# Substitutions in an antibody Fv designed against an EthD domain-containing protein

Target, an EthD domain-containing protein from Actinomycetes: MTARGLLIVLSDPAQGADEDEFNRWYSAVHAPEMVERGAAVSFRRLHASGVPLAPGIPELPSYAAVYEIEADTVEDVEAIQQRLDETKHLKRGMSSTLDLSSVRAAFYLPVG

Starting Fv, with heavy and light chains each numbered sequentially: VH: EVQLVQSGAEVKKPGSSVKVSCKASGYTSKVSFISWVRQAPGQGLEWMGEILIFLQAPYYAQKFQGRVTITADESTSTAYMELSSLRSEDTAVYYCARRIISYSENRPYWGQGTLVTVSS VL: NFMLTQPHSVSESPGKTVTISCTRSSGSIGDNSVQWYQQRPGSAPTTVIYRDSDRASGVPDRFSGSIDSSSNSASLTISGLKTEDEADYYCQSYGDSGADIVFGGGTKLTVL

In silico complex, binder last:
């Protein structure tokens, strides 16, 4: 199956955390783990530019992880959730450099 | 099947630099790391650093910070390790090891090693 | 950072069982995956165990890996020893913040 969907995860480092450590952990450990667990086939890591689209729009978390997922349908997303459940034993603990309360995430499917 | 082929042995003088290459052949996934590990004669394995190739994101062991540079050329599937300010203690076999990450797969594959001899 | 301590050497007769230990000095052995590598003289290392207990392709089932949280250690067990098992064995794991890689000092296995 060609990867047609995305999982988009927005997050912030914990207050006072070493931002280089956060990004190293996220890129070298956390995101690759999603690939190993069968949720994604690849990923990109991006940071907020700091330039607002317009005044008054609430800010989103400073970092985006964008995962390419093999999903065209809701059923495909449910299969991804099943693989994540089946691979819980591969999950390592979350870094203390991540502000867990900042996390905003969703699966996105192709419109067409 | 992944195969890693490293550049040939080198003899270097103290104070110079060496650059070792590691080329992957065969099918590889987009998400992979190349680690560099060295082994001095009669000694154990010592991690030097790695690069997450598709992000061009190197990570270095503290001992080698400032002396090692790890780079990759994604279009040729080749990683490089450059070690500067060489001294006799840097005489070792230098290995690359590749972790290819896909569903249920995350194990290292090793190159054949590259002997670097530092002598005056 | 942390250290992984292995016995310098072990020996045992063909057909017997040997266990090689790998003790972590700080942080939890169970929170970071452990790999085991075999290196015969003059050869590059090869992977025998990854993710604590998974055998690499082609590795016989007489090789097994395990974790003991109470002693903060990992073990490689080789049953039914064969003369071709004579090699150096290294454990390897990751630092608590993720990507730092540490090898044990290595164990020389002699099959008498």
């Amino acid at each position: 199956m060609t990867a047609r969907g995305l999982l988009i995860v927005l997050s912030d480092p914990a207050q006072g955390a070493d931002e280089d450590e956060f990004n190293r952990w996220y890129s070298a450990v956390h995101a690759p783990e999603m690939v190993e667990r069968g949720a994604a086939v690849s990923f990109r890591r991006l940071h907020a530019s700091g330039v607002p689209l317009a005044p008054g729009i609430p800010e989103l978390p400073s970092y985006a992880a964008v995962y390419e997922i093999e999903a065209d349908t809701v059923e495909d997303v449910e299969a991804i959730q099943q693989r994540l459940d089946e691979t819980k034993h591969l999950k390592r603990g979350m870094s203390s450099t991540l502000d867990l309360s900042s996390v905003r995430a969703a699966f996105y499917l192709p419109v067409g | 099947e992944v195969q890693l082929v490293q550049s040939g042995a080198e003899v270097k003088k103290p104070g110079s630099s060496v650059k070792v290459s590691c080329k992957a052949s065969g099918y590889t996934s987009k998400v992979s790391f190349i680690s560099w590990v060295r082994q001095a004669p009669g000694q154990g394995l010592e991690w030097m650093g790695e690069i997450l190739i598709f992000l061009q994101a190197p990570y270095y062991a503290q001992k080698f910070q400032g002396r090692v540079t790890i780079t990759a050329d994604e279009s040729t599937s080749t990683a490089y390790m450059e070690l500067s300010s060489l001294r006799s203690e840097d005489t070792a076999v230098y290995y690359c090891a590749r972790r290819i990450i896909s569903y249920s797969e995350n194990r290292p594959y090793w190159g054949q090693g590259t002997l670097v001899t530092v002598s005056s | 950072n942390f250290m992984l301590t292995q016995p310098h050497s072990v020996s045992e007769s063909p057909g017997k069982t040997v266990t090689i230990s790998c003790t972590r000095s700080s942080g939890s052995i169970g929170d970071n995956s452990v790999q085991w590598y075999q290196q015969r003289p003059g050869s590059a290392p090869t992977t025998v165990i990854y993710r604590d207990s998974d055998r690499a392709s082609g590795v016989p089932d007489r090789f097994s890996g395990s974790i003991d949280s109470s002693s903060n250690s990992a073990s490689l067990t080789i049953s039914g020893l064969k003369t071709e098992d004579e090699a150096d064995y290294y454990c390897q794991s990751y630092g608590d913040s993720g990507a730092d890689i540490v090898f044990g000092g290595g164990t020389k296995l002699t099959v008498l």

All structures and effects on binding are computed, not measured, and reflect a structure prediction model's assessment of the interface.

Round 1. The starting design receives heavy F33L + light G30W + light S33Y + light A99Y. Heavy F33 (CDR-H1) rests on target A28 and P32. In CDR-L1, light G30 has no stable contact and light S33 grazes target R92, while light A99 (CDR-L3) grazes target A28 and V29. Predicted binding is reduced, and the starting design remains the running best. The variant cannot be placed reliably on the target. Losing an aromatic contact or crowding the interface with three large rings could each be responsible.

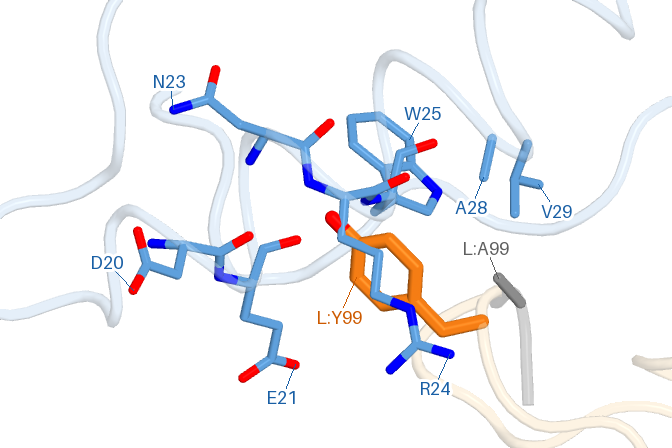
Light A99Y is overlaid on the earlier pose near target R24, A28 and V29, with the old side chain gray, the new one orange and target residues blue. These views use one predicted model apiece and draw its polar contacts as dashes; the text counts only contacts that most of the models share.

Round 2. Heavy S102R replaces a CDR-H3 serine in marginal contact with target V35 and E36. Predicted binding is essentially unchanged, and the substitution is not kept. Arginine touches the same residues just as lightly, so its charge appears to find no partner.

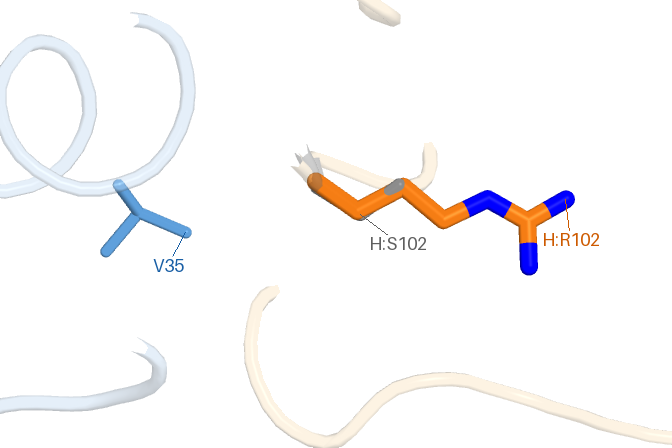
Heavy S102R is shown beside target V35.

Round 3. This round combines heavy S102R + light R51Y + light G98I + light A99W. Light R51 (CDR-L2) forms a salt bridge with target E36 and lies against target L90. The others make glancing contacts: heavy S102 with target V35 and E36, light G98 (CDR-L3) with target V29, and light A99 with target A28 and V29. The set is predicted to impair binding and is dropped. No dependable pose emerges. Loss of the salt bridge is a plausible cause, although the added CDR-L3 bulk may also matter.

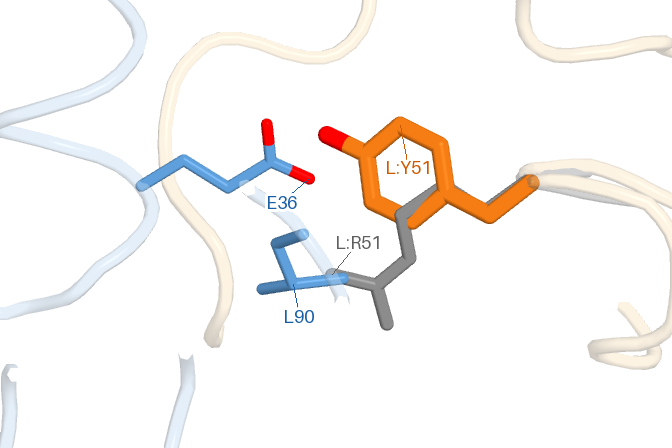
Light R51Y is overlaid on the earlier pose with target E36 and L90.

Round 4. Heavy N106R replaces a CDR-H3 asparagine that sits against target E36 and hydrogen-bonds to it. Predicted binding is reduced, so asparagine stays. The variant's placement is uncertain. Although arginine complements glutamate in charge, it is probably too long to reproduce this close polar contact.

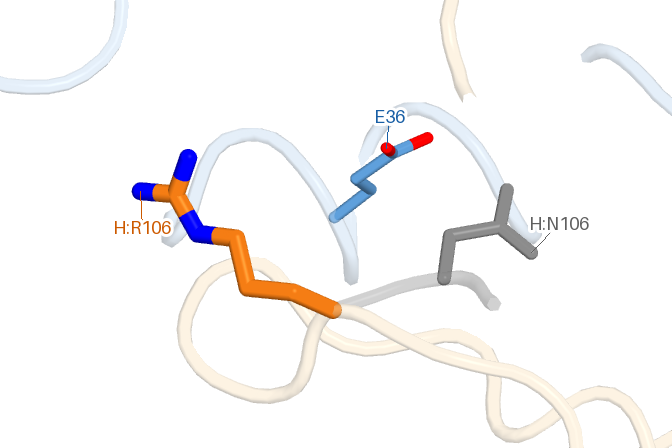
Heavy N106R is overlaid on the earlier pose next to target E36.

Round 5. Heavy S102Y puts an aromatic ring where serine skims target V35 and E36. It is predicted to impair binding and is discarded. No reliable complex is obtained. Because arginine is tolerated here, the difficulty may be the ring's width and rigidity more than side-chain length.

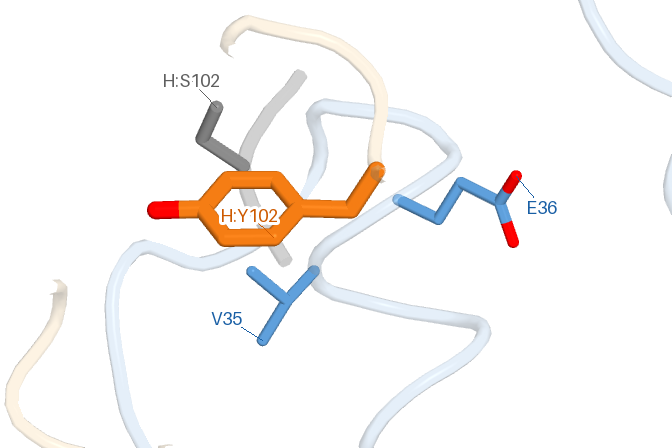
Heavy S102Y is overlaid on the earlier pose with target V35 and E36.

Round 6. The substitutions are heavy S102R + heavy E105Y + light D31W + light R51L. Heavy S102 grazes target V35 and E36, heavy E105 (CDR-H3) grazes target E36, and light D31 (CDR-L1) grazes target R92. Light R51 pairs with target E36 and contacts target L90. Predicted binding is reduced, and none is retained. The variant has no well-defined pose. As in round 3, the salt bridge is removed, but its contribution cannot be separated from the accompanying changes.

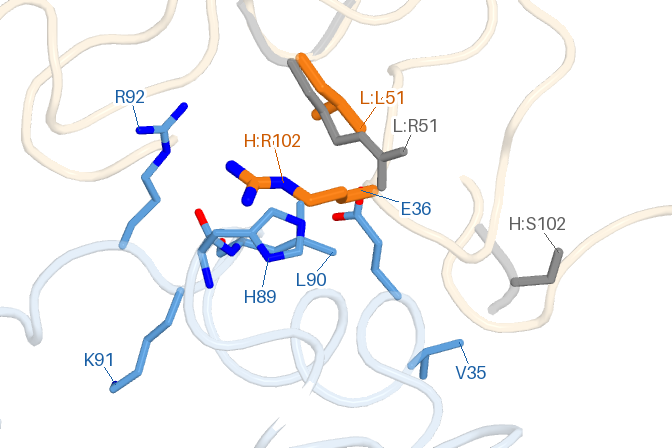
Light R51L and heavy S102R are overlaid on the earlier pose near target V35, E36 and H89 to R92.

Round 7. Heavy S104N + light S33Y alters a CDR-H3 serine whose backbone hydrogen-bonds to that of target E36, and a CDR-L1 serine that skims target R92. Predicted binding is improved, making this the running best. Heavy N104 preserves the backbone bond, light Y33 lies against target K91, and light D52 gains contact and a salt bridge with that lysine. Tyrosine suits the hydrocarbon stem of lysine, and engaging this target loop may explain the gain, although neither substitution is tested alone.

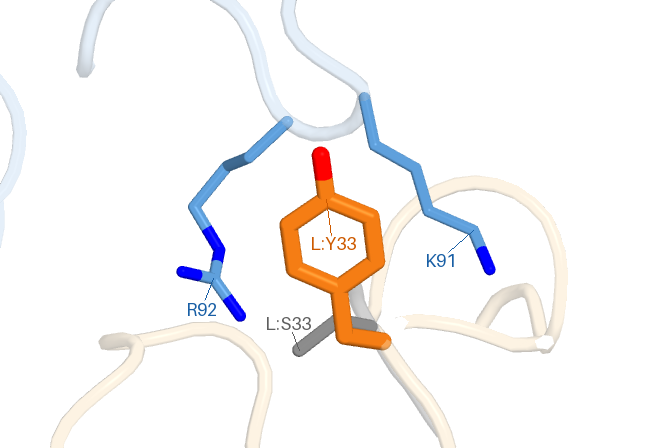
Light S33Y is shown with target K91 and R92.

Round 8. Light G95D replaces a CDR-L3 glycine that makes a backbone hydrogen bond to target R92. Predicted binding stays about level, and glycine is retained. The aspartate finds no lasting contact, and light D52 loses its interactions with target K91. The contacts do not explain why these losses cost so little.

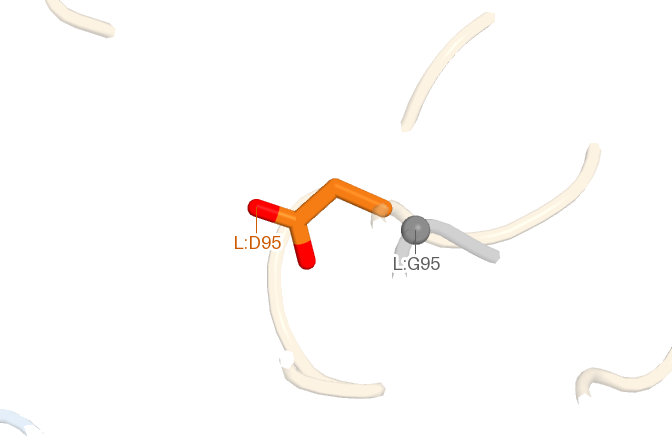
Light G95D is shown with no target residue close enough to draw.

Round 9. Heavy E105N removes a negative charge in slight contact with target E36. With predicted binding about the same, the running best stands. Asparagine remains peripheral, while packing is lost between heavy I101 and target P32 and between light D52 and target K91. Any repulsion between the two glutamates seems minor, or its relief is offset.

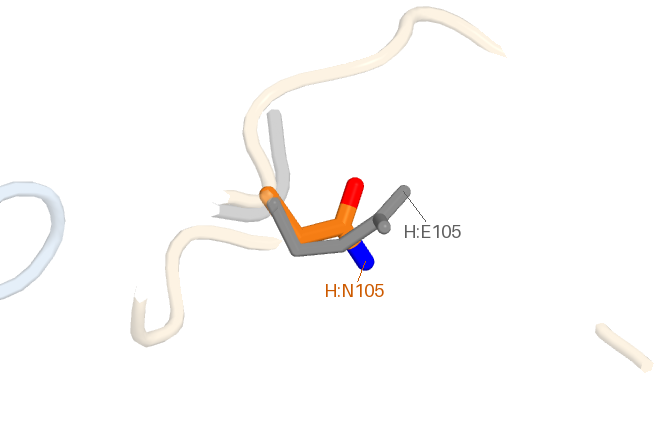
Heavy E105N is shown with no target residue within drawing range.

Round 10. Light G95E tries a longer acid in place of the glycine bonded to target R92. Predicted binding is effectively unchanged, and the substitution is set aside. Glutamate only brushes that arginine. Light Y33 and D52 lose their contacts with target K91, and the tyrosine instead hydrogen-bonds to the target L90 backbone. Neither acid at light position 95 appears positioned to form a salt bridge.

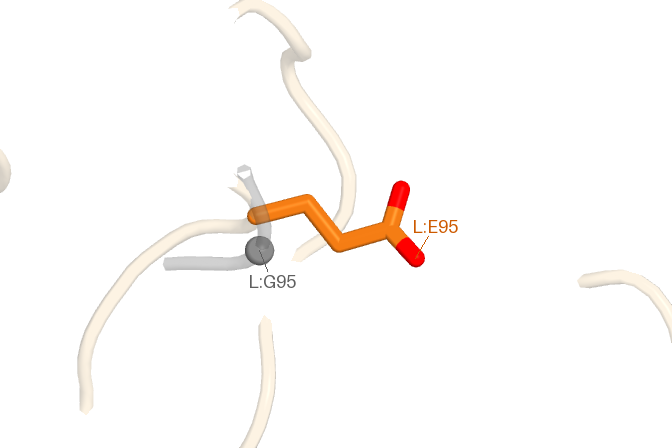
Light G95E is shown without target residues, none being near enough.

Round 11. Light R51N changes only the arginine that pairs with target E36. Predicted binding is reduced, so arginine is kept. The variant cannot be positioned with confidence. Asparagine lacks both the reach and the charge, and this single substitution supports the inference from rounds 3 and 6 that the salt bridge anchors the interface.

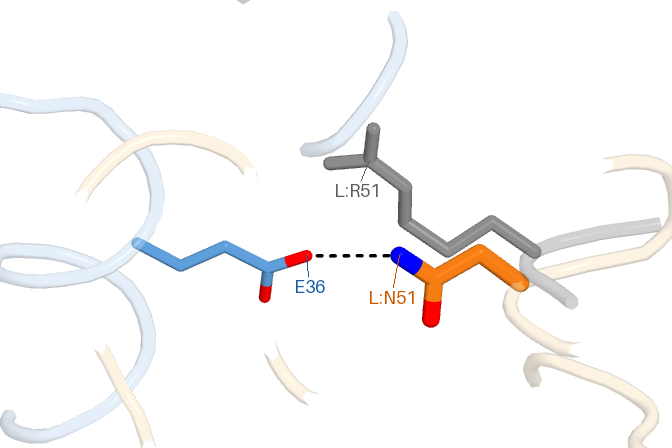
Light R51N is shown opposite target E36.

Round 12. Heavy F54H replaces a CDR-H2 phenylalanine resting on F43 in a target strand. Predicted binding is greatly improved, and the variant becomes the running best. Histidine keeps the packing and adds a hydrogen bond to the target F43 backbone. Elsewhere, light Y33 gains a bond to the target L90 backbone, light Y33 and D52 stop packing against target K91, and heavy I101 loses its packing with target P32. The likely benefit is a ring that both covers the surface and satisfies a polar group on the strand.

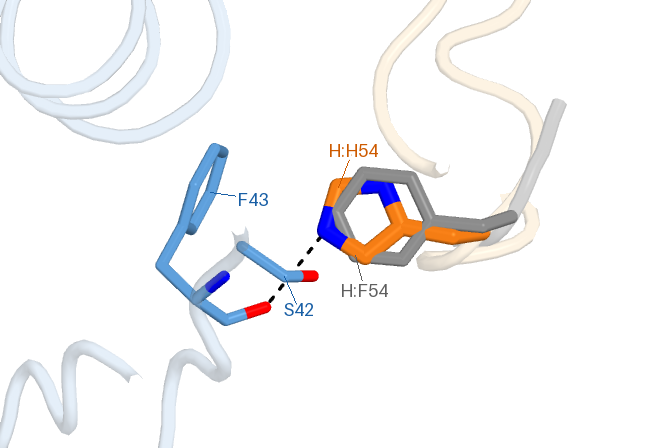
Heavy F54H is shown with target S42 and F43.

Round 13. Heavy S102R is applied to the new running best, where serine still grazes target V35 and E36. It is predicted to improve binding and is carried forward. Arginine's contacts remain slight, and light Y33 loses its bond to target L90, so the contacts offer no clear explanation. Longer-range attraction to target E36 is possible, but the contrast with round 2 suggests that any benefit depends on the surrounding design.

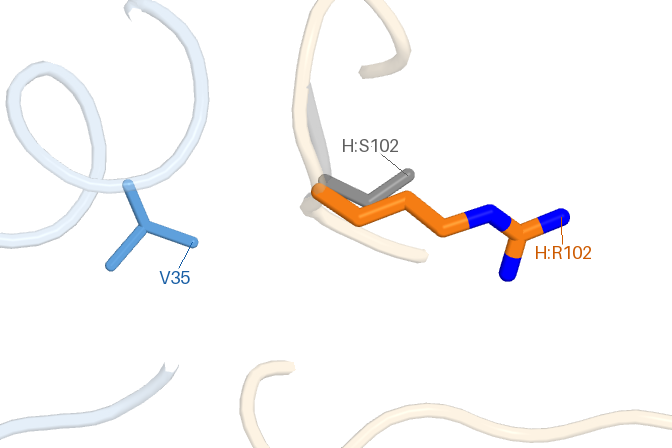
Heavy S102R is shown near target V35.

Round 14. The heavy chain receives L55E + A57L + Y103F + E105S. In CDR-H2, heavy L55 contacts target F43 and heavy A57 has no stable partner. In CDR-H3, heavy Y103 lies against target R37, G38 and R83, and heavy E105 skims target E36. Predicted binding is improved, and all four enter the running best. Heavy E55 contacts target R44 as well as F43, heavy L57 brushes target S27, and heavy F103 and S105 keep their predecessors' contacts. Heavy L52 gains packing against target S27, while heavy V31 loses it with target V35. An acid near target R44 may help, although no salt bridge is seen and no substitution can be credited individually.

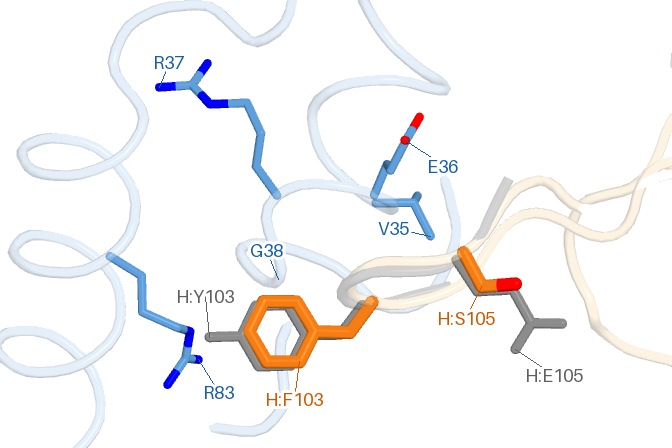
Heavy Y103F and E105S are shown with target V35 to G38 and R83.

Round 15. Heavy L52P + heavy S105N replaces a CDR-H2 leucine seated against target S27 and F43, and a serine grazing target E36. Predicted binding is sharply reduced, and both are rejected. Proline merely brushes target R24, and asparagine remains peripheral. Heavy E55 loses target R44, and light G30 and D96 lose backbone hydrogen bonds to target K91 and R92, respectively. New contacts join heavy E55 to target S27 and light S97 to target E21. Proline may remove useful packing and distort the loop. It is the likelier cause, since heavy N105 is tolerated in round 9, but it is not tested alone.

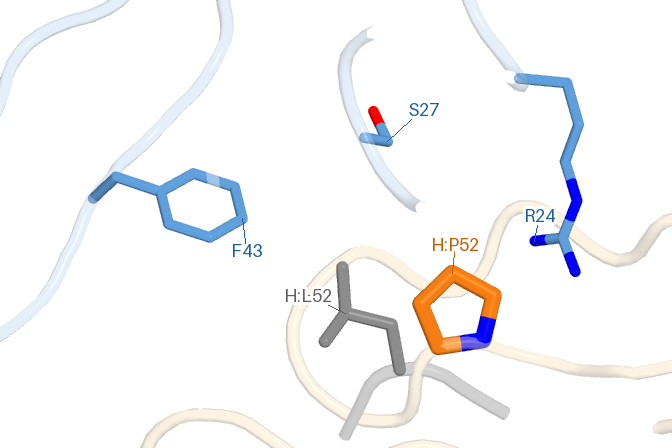
Heavy L52P is shown with target R24, S27 and F43.

The best design overall comes from round 14 and carries heavy F54H + L55E + A57L + S102R + Y103F + S104N + E105S, together with light S33Y. Its interface is confidently modelled, and predicted binding is greatly improved over the start.

Final Fv: VH: EVQLVQSGAEVKKPGSSVKVSCKASGYTSKVSFISWVRQAPGQGLEWMGEILIHEQLPYYAQKFQGRVTITADESTSTAYMELSSLRSEDTAVYYCARRIIRFNSNRPYWGQGTLVTVSS VL: NFMLTQPHSVSESPGKTVTISCTRSSGSIGDNYVQWYQQRPGSAPTTVIYRDSDRASGVPDRFSGSIDSSSNSASLTISGLKTEDEADYYCQSYGDSGADIVFGGGTKLTVL

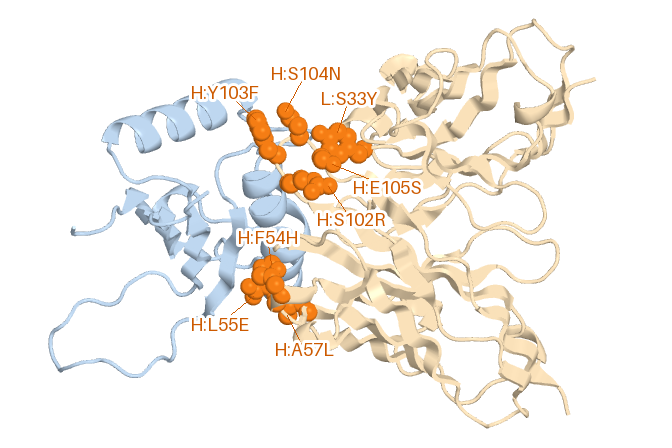
The final complex is shown with the target pale blue, the binder pale orange and side chains that differ from the start as orange spheres.

Against this target, the predictions favor a binder that surrounds the helical residue E36 with well-placed polar partners: arginine at light 51, asparagine at heavy 106 and the backbone of heavy 104. At target F43 they favor histidine at heavy 54, which both packs and hydrogen-bonds, supported by leucine at heavy 52. Heavy F33, Y59 and I101 and an aromatic ring at heavy 103 cover the neighboring, mostly helical surface. Light Y33 and D52 supply a ring and an acid for target K91, and heavy E55 lies against target R44, though their individual value is untested. Arginine at heavy 102 is favored only in the later background.

The predictions argue against replacing light R51, or placing arginine at heavy 106, tyrosine at heavy 102 or, probably, proline at heavy 52. They also disfavor adding several bulky residues while removing an established contact, and they show no gain from acids at light 95 that fail to pair with the target's basic loop.